The target was an alkyl transferase from Bilateria.

Target sequence: MSWVVDSTLNWFQYAIIKLLKKGHVPKHIAFIMDGNRRYAKRSNAKTIEGHSKGFDKLAETLQWCLDLGVREVTVYAFSIENFKRTEEEVNGLMDLARAKFKRLIEEKDKLNEKGIRIRIIGNIELLPSDLIASFKEAMHITKDNTEGFLNVAFSYTSRDEMVETSRILIDGLRTNKITNEDVTMDLFDKCLYTGTSPEPDLIIRTSGETRLSDFMLVQSKSSFLYFCHKLWPEFTAWNLINAVFAFQYDFYTNEMWRADKSKSLTSAGEAFVNELYSKRDEYIANPQCNLQHGI

Starting minibinder sequence: MEEAFRRLIRRLSSSQPREFARIFEKRASEDDDDDDMDDEDLAVILESFTSAAEDDEEREFLLEFLRELLEEAGGENEVVERYIRRLE

The two are predicted to dock like this:
């Protein structure tokens, strides 16, 4: 199935979305797409077929987010903890990712026409080298797009992200690129895998689980959390509409103080971040280049 | 218009929170893939919004929305037309 699909909204769903767009739309939605395995079991299908159906739902949901005017979507596609699954399932998930990213690269003209930039966030060096190369190519061919962002958390946990960020900062201190006074929460945030991505306004998790499962723990500090009982392949436009409405309700009725205090980095902090991002861009542009951190 | 929408959402949550939430919750949990709009569901939603409106700005916001909704329905929908007439 294609990454770029036509909207499946009926006329009433579309009209409701137009209504929601007159209010405050979340700029960044993150999804924990849970329930593919349970869906497959309920349907007497192989686990990988449930994951394939989950991808079809993702493509459909991405188009609904575009219809809503959501500029950025992050999806929890593969946790580092998923390596603990059976070899058959892990290899099946890698093969599915290979096929889907091959298709994504083939569809680059459609993505570039829509202005969608692809980012992979996570410890991708844990993955097979051919998949790393596919991920780098997908990021490279869409790097100049600015109309929308799809962040795919693959080989990701928030704790791994925090450890990698800590290693980056320690290396900066050890090489005298930054000092203790340069290390602030703002510098830490800018060194995360997510880089300049805004924090998610809304996080949706399916299948009835009410926890974050090591997903974006730093970035989610102010996120509205919506927990849906549907298994991910059963997620509907009505489920998305309800989640956005609940977000707007909370946004408009919550009297908590909301000050957007943007803190400037120090000059050394800015230079450090610029160098970090330049190294990440270089890594993406070169299939043979390894990320020079923590080794 | 965001101000009118905000006031309507706040008012709906205090006056008809269960009924409004139940419609979206029912649709969200429905196992049937049939997405056809039920006139009863549409009427409940439109009644909730129109009953919540208290000033001319809110009514004008809703009237504008209903006219857009009618256009999306192909220019004819008895339920939508009824609520347009109510607000006019």

All structures and binding outcomes here were computed, and none was measured.

The first design carried S29->E on the binder, and its predicted affinity roughly matched that of the starting sequence. In helix 2, S29 had formed a hydrogen bond to target K230 through its backbone, whereas E29 only grazed that lysine. Despite their opposite charges, the two formed no salt bridge. The starting sequence remained the current lead.

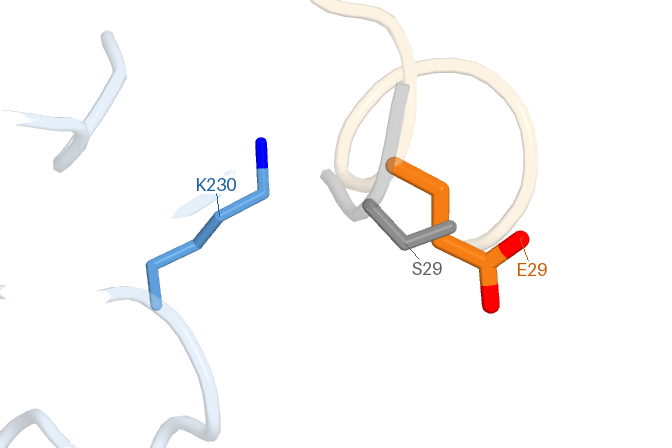
S29->E is shown beside target K230, with the old side chain in gray, the new one in orange and target residues in blue. In every panel, a dashed line is a polar contact in that particular model; only those that persist from model to model count as bonds in the text.

The I45->L variant's affinity was predicted to stay about level with the current lead. I45, in binder helix 3, had rested against target F12, while leucine made only marginal contact with target F12 and I16. Binder E72 gained a contact with target A15, which may have offset the looser fit. The change was not kept.

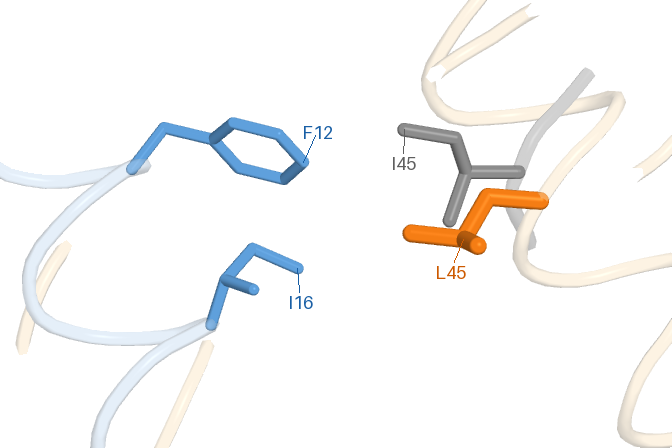
I45->L is shown with target F12 and I16.

In the variant with L69->F and A73->S, modelled recognition of the target was poorer than in the current lead. In binder helix 4, L69 had covered target W11, F12 and A15, and A73 had lain against W11. The new design could not be placed reliably on the target. A bulkier ring or a polar hydroxyl may have suited this nonpolar patch badly, and both changes were dropped.

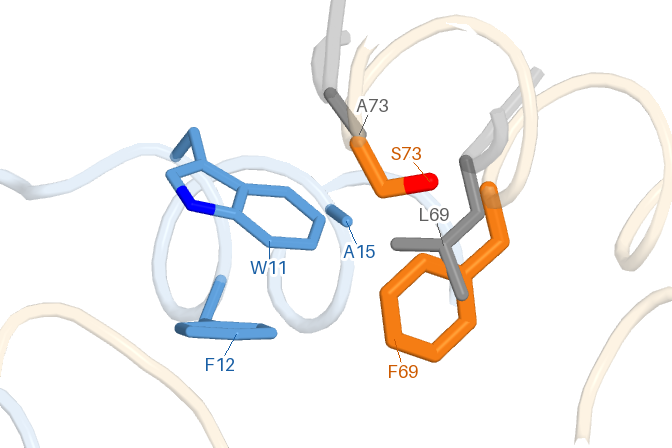
L69->F and A73->S are shown with target W11, F12 and A15.

The binder was altered by R6->I and I9->S, and its predicted grip on the target loosened. These helix 1 residues had contacted target Y252 and F245, respectively, and without them no dependable binding mode emerged. Serine offers an aromatic ring little nonpolar surface, but its effect could not be separated from the loss of the arginine. Neither change was retained.

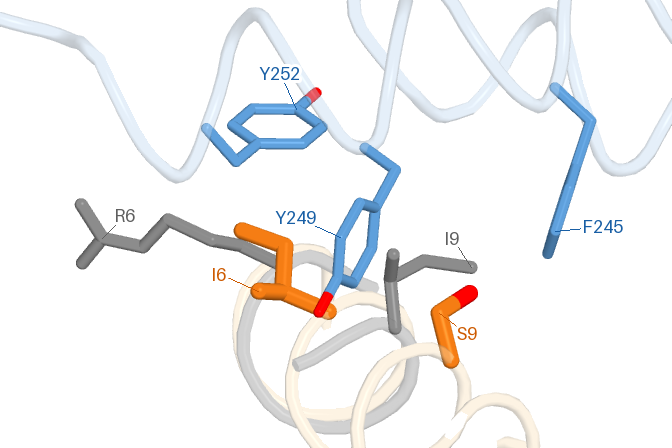
R6->I and I9->S are shown with target F245, Y249 and Y252.

For N77->G, the predicted affinity was classed as improved. N77, in a binder loop, had only brushed target W11, and glycine made no consistent contact with the target. Elsewhere, binder F5 gained packing against target K22. Glycine allows backbone angles that other residues disfavor, so it may have helped the helices settle. This design became the current lead.

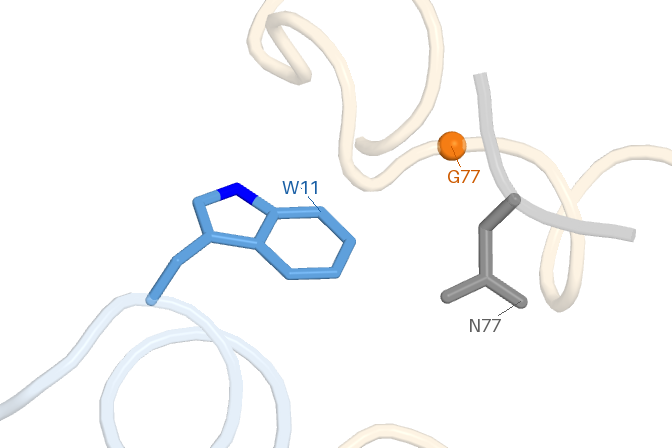
N77->G is shown near target W11.

With R27->M and D36->T on the binder, computed affinity decreased relative to the current lead. Methionine preserved the packing of helix 2 residue R27 against target W238, while threonine gave up the faint contacts of loop residue D36 with target N10 and Q13. These small differences did not explain the decline, and the pair was discarded.

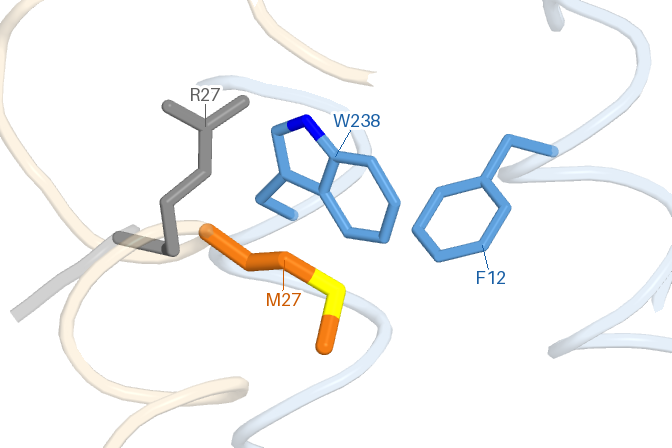
R27->M is shown with target F12 and W238.

The affinity of the variant with A28->M and F65->G was predicted to sink far below the current lead. Binder A28 had touched target W238 and made a backbone hydrogen bond to target N239, while F65, in helix 4, had spanned target K18, L19 and K22. The altered binder had no well-defined position on the target. Crowding by methionine, or a cavity and a less stable helix from glycine, could have been responsible. Both changes were rejected.

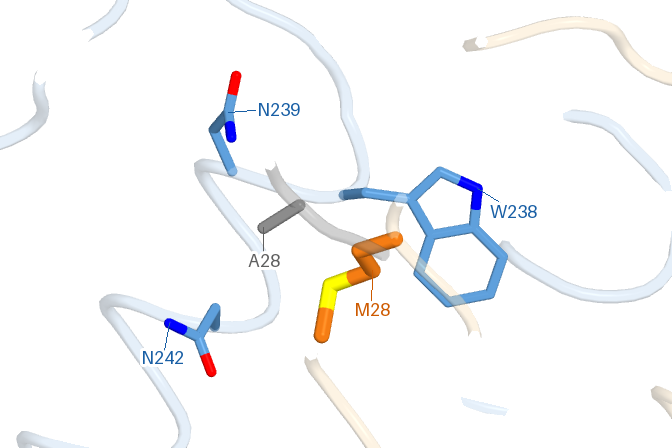
A28->M is shown with target W238, N239 and N242.

In the L42->Y variant, predicted recognition was poorer than in the current lead. L42, in binder helix 3, had nestled against target W11, F12 and A15. Tyrosine instead lay against target F12, I16 and W238 and hydrogen-bonded to the backbone of target F12 and Q13. The new bonds apparently did not make up for the lost fit at W11 and A15, and leucine stayed.

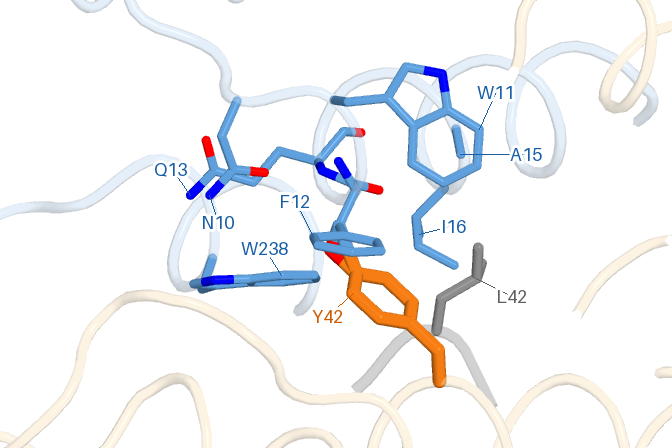
L42->Y is shown with target N10, W11, F12, Q13, A15, I16 and W238.

The binder was altered by F20->I, and its modelled grip tightened greatly. Both side chains packed from helix 2 against target F245, but the surrounding contacts shifted. Binder P17 now reached F245, the backbone of binder A21 hydrogen-bonded to target N242, and binder E25 bonded to target H229. Binder I9, S13 and M37 lost contacts with target F245, Y249 and W238, respectively. The smaller side chain plausibly let helix 2 sit closer to the target. This design, carrying G77 and I20, became the current lead.

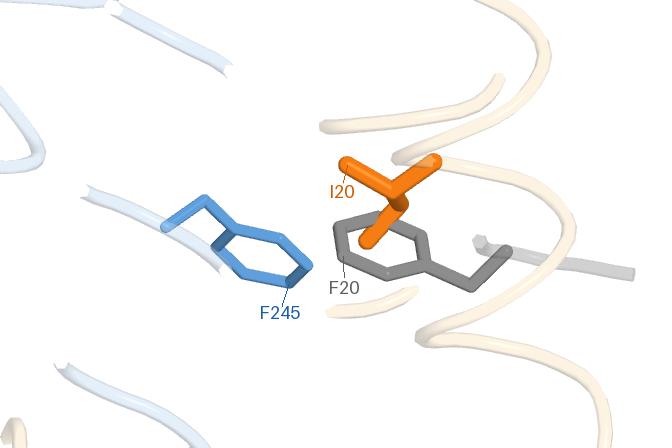
F20->I is shown with target F245.

For I45->L, now made in this background, the predicted affinity was classed as severely compromised. Binder I45 had packed against both target F12 and I16, and the leucine design yielded no trustworthy arrangement of the complex. The same change had been neutral earlier, which suggested that the adjusted interface depended more on the shape of isoleucine. I45 was retained.

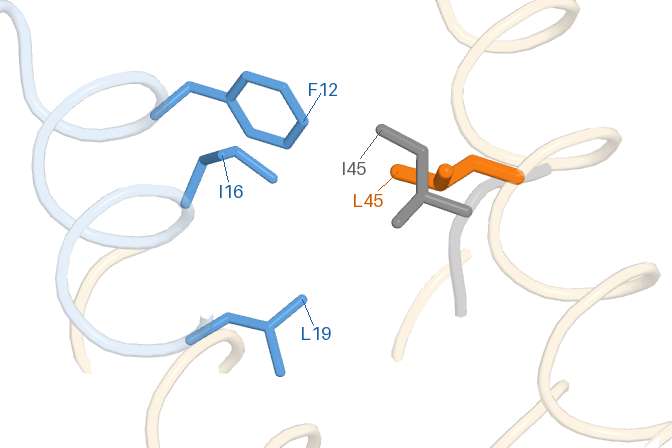
I45->L is shown with target F12, I16 and L19.

With F24->Y and A73->I on the binder, predicted affinity decreased sharply relative to the current lead. In helix 2, Y24 kept the contacts of F24 with target I16, W238, I241, N242 and F245, and binder I73 still met target W11. However, the bond from binder A21 to target N242 disappeared. A hydroxyl in a largely nonpolar pocket, or extra bulk beside W11, may have displaced the binder. Neither change was adopted.

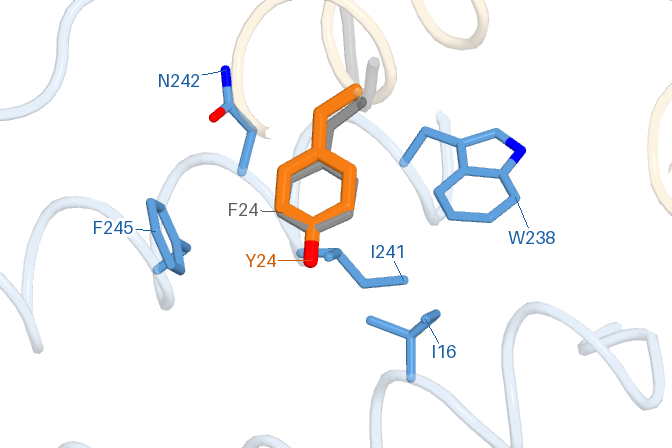
F24->Y is shown with target I16, W238, I241, N242 and F245.

The affinity of the variant with R10->A and F49->L was expected to fall below the current lead. R10, in binder helix 1, had lain along target Y252 and hydrogen-bonded to its backbone, whereas alanine scarcely reached it. In helix 3, leucine likewise lost most of the contact that F49 had made with target L19. Binder E25 also lost its bond to target H229. Either shortened side chain could have accounted for the result, and both were set aside.

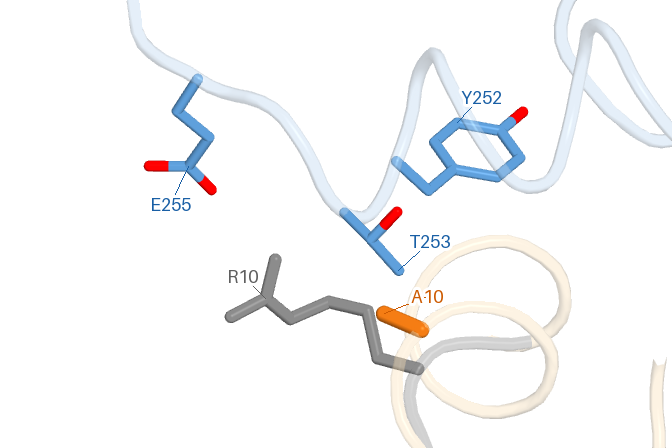
R10->A is shown with target Y252, T253 and E255.

In the variant with A21->L and F61->Y, computed recognition was far poorer than in the current lead. Binder L21 packed against target F245 and A246, but the backbone bond to target N242 was gone, as was the contact of binder P17 with F245. In helix 4, Y61 kept the contact with target K22 and added L19. Leucine may have wedged helix 2 outward, although its effect was not isolated. The current lead was unchanged.

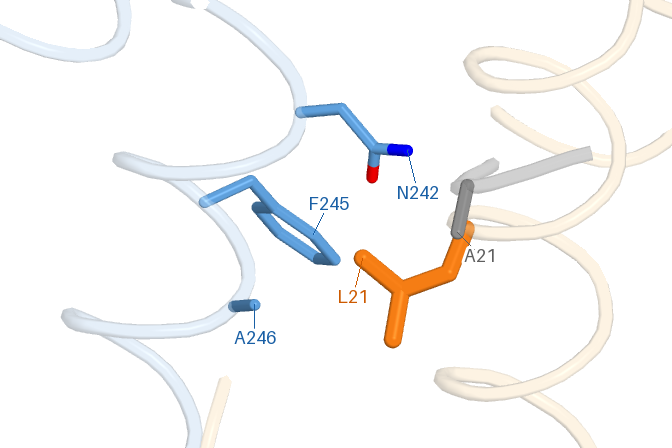
A21->L is shown with target N242, F245 and A246.

The binder was altered by A28->L, and its predicted grip loosened greatly. The backbone of A28 had hydrogen-bonded to target K230, whereas leucine merely skimmed target Y226, K230, N239 and N242. Further along helix 2, binder A21 lost its bond to N242 and P17 left target F245, which binder I9 contacted again. This suggested that the close seating of helix 2 left no room for a large residue at position 28. Alanine was kept.

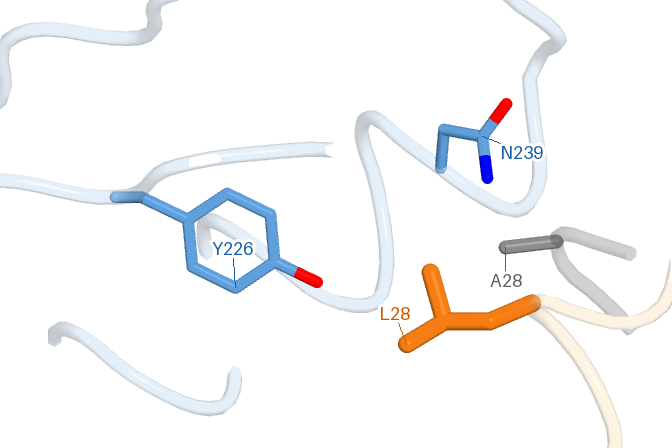
A28->L is shown with target Y226 and N239, with the old binder laid onto the new pose.

For I9->R with A28->S, the predicted affinity was classed as heavily compromised. Binder R9 kept the contacts of I9 with target Y249 and Y252, and added packing and a hydrogen bond at target F245. Binder S28 kept the bond to target K230 and added others to target N239 and the backbone of W238. Yet binder P17, A21 and E25 lost their links to target F245, N242 and H229. The new polar bonds may not have repaid the cost of shedding water and shifting helix 2, and the pair was dropped.

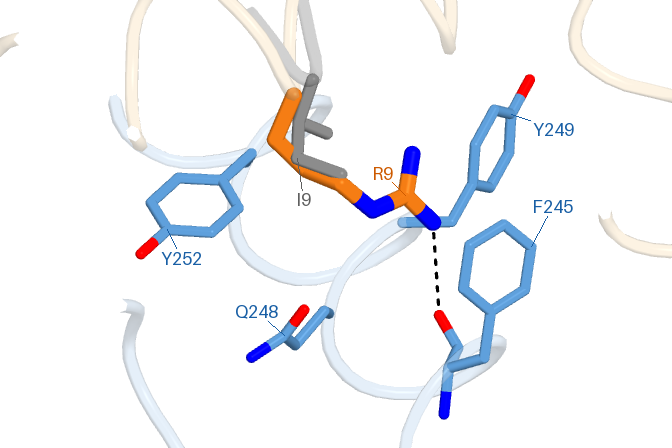
I9->R is shown with target F245, Q248, Y249 and Y252.

With F5->Y and E72->D on the binder, predicted affinity increased relative to the current lead. In helix 1, Y5 preserved the packing of F5 against target L19, K22, G23, Q248 and Y252, and added a hydrogen bond to Q248. In helix 4, the shorter D72 no longer packed against target K18, but kept the salt bridge to it and the hydrogen bond to target Y14. Binder E25 lost its bond to target H229. The tyrosine hydroxyl was a plausible contributor, but neither change was tested alone. Both were carried into the current lead.

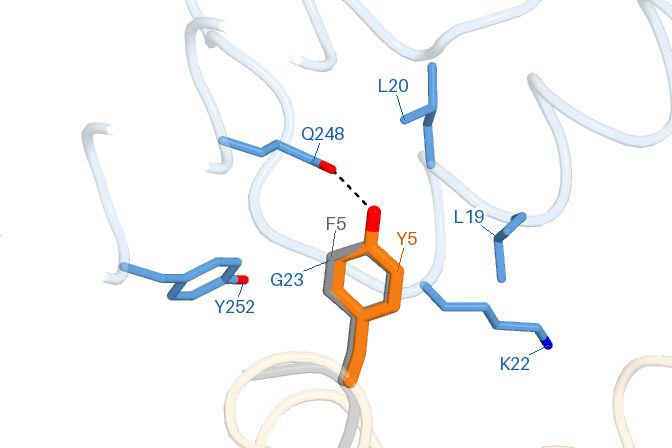
F5->Y is shown with target L19, L20, K22, G23, Q248 and Y252.

The A21->S variant's affinity was predicted to drop below the current lead. Binder S21 lost the backbone hydrogen bond to target N242 and made only glancing contact with N242 and F245. Binder P17 came away from target F245 and Y249, and binder I9 and S13 returned to those rings. Even a small polar addition thus appeared to unseat helix 2, and the change was not kept.

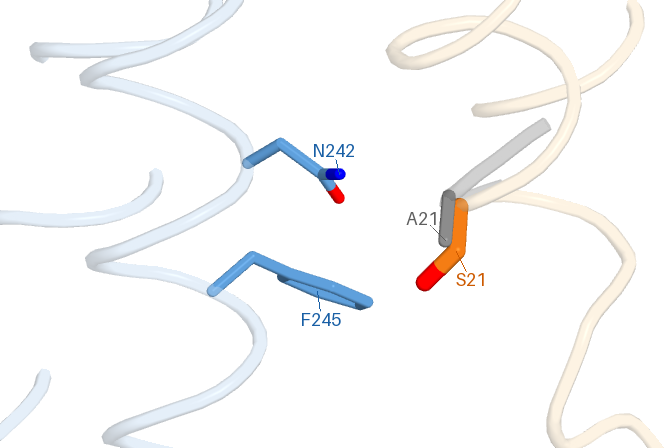
A21->S is shown with target N242 and F245.

The best design overall combined F5->Y, F20->I, E72->D and N77->G. It was predicted to bind far better than the starting minibinder, and its interface was modelled with confidence.

Final sequence: MEEAYRRLIRRLSSSQPREIARIFEKRASEDDDDDDMDDEDLAVILESFTSAAEDDEEREFLLEFLRELLEDAGGEGEVVERYIRRLE

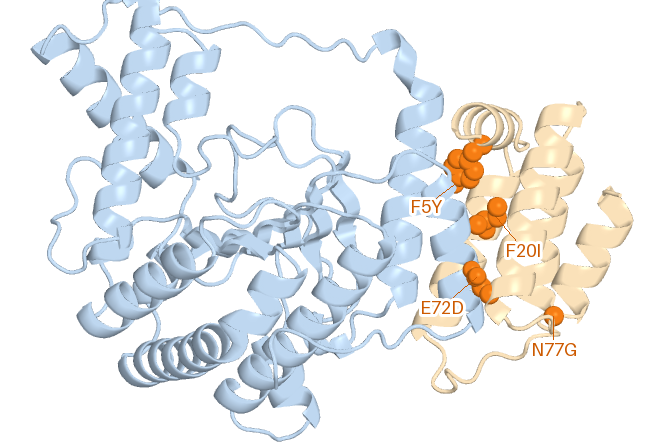
The whole final complex is shown with the target in pale blue, the binder in pale orange and the side chains that differ from the start as orange spheres.

Overall, the predictions favored a binder whose helix 2 lay close against target W238, N242 and F245. Binder F24 occupied the largely nonpolar pocket there, isoleucine served much better than phenylalanine at position 20, and alanine was preferred at positions 21 and 28. Every design that placed a larger or more polar residue at either alanine fared worse. Once established, the contact of binder P17 with target F245 and the bond from binder A21 to target N242 were lost only in designs with weaker predicted binding.

Along the target surface from W11 to L19, the predictions favored keeping the nonpolar binder residues L42, I45, F49, F65, L69 and A73, although only L42 and I45 were changed in isolation. Acidic side chains at binder positions 68 and 72 paired with target K18 and K22. In helix 1, the favored design set Y5, R6, I9 and R10 around target Y252, with Y5 also hydrogen-bonding to target Q248, and glycine was preferred at binder loop position 77. The models argued against shortening the side chains that covered target L19 and Y252, adding bulk where helix 2 approached the target, and trading well-fitted nonpolar packing for extra hydrogen bonds.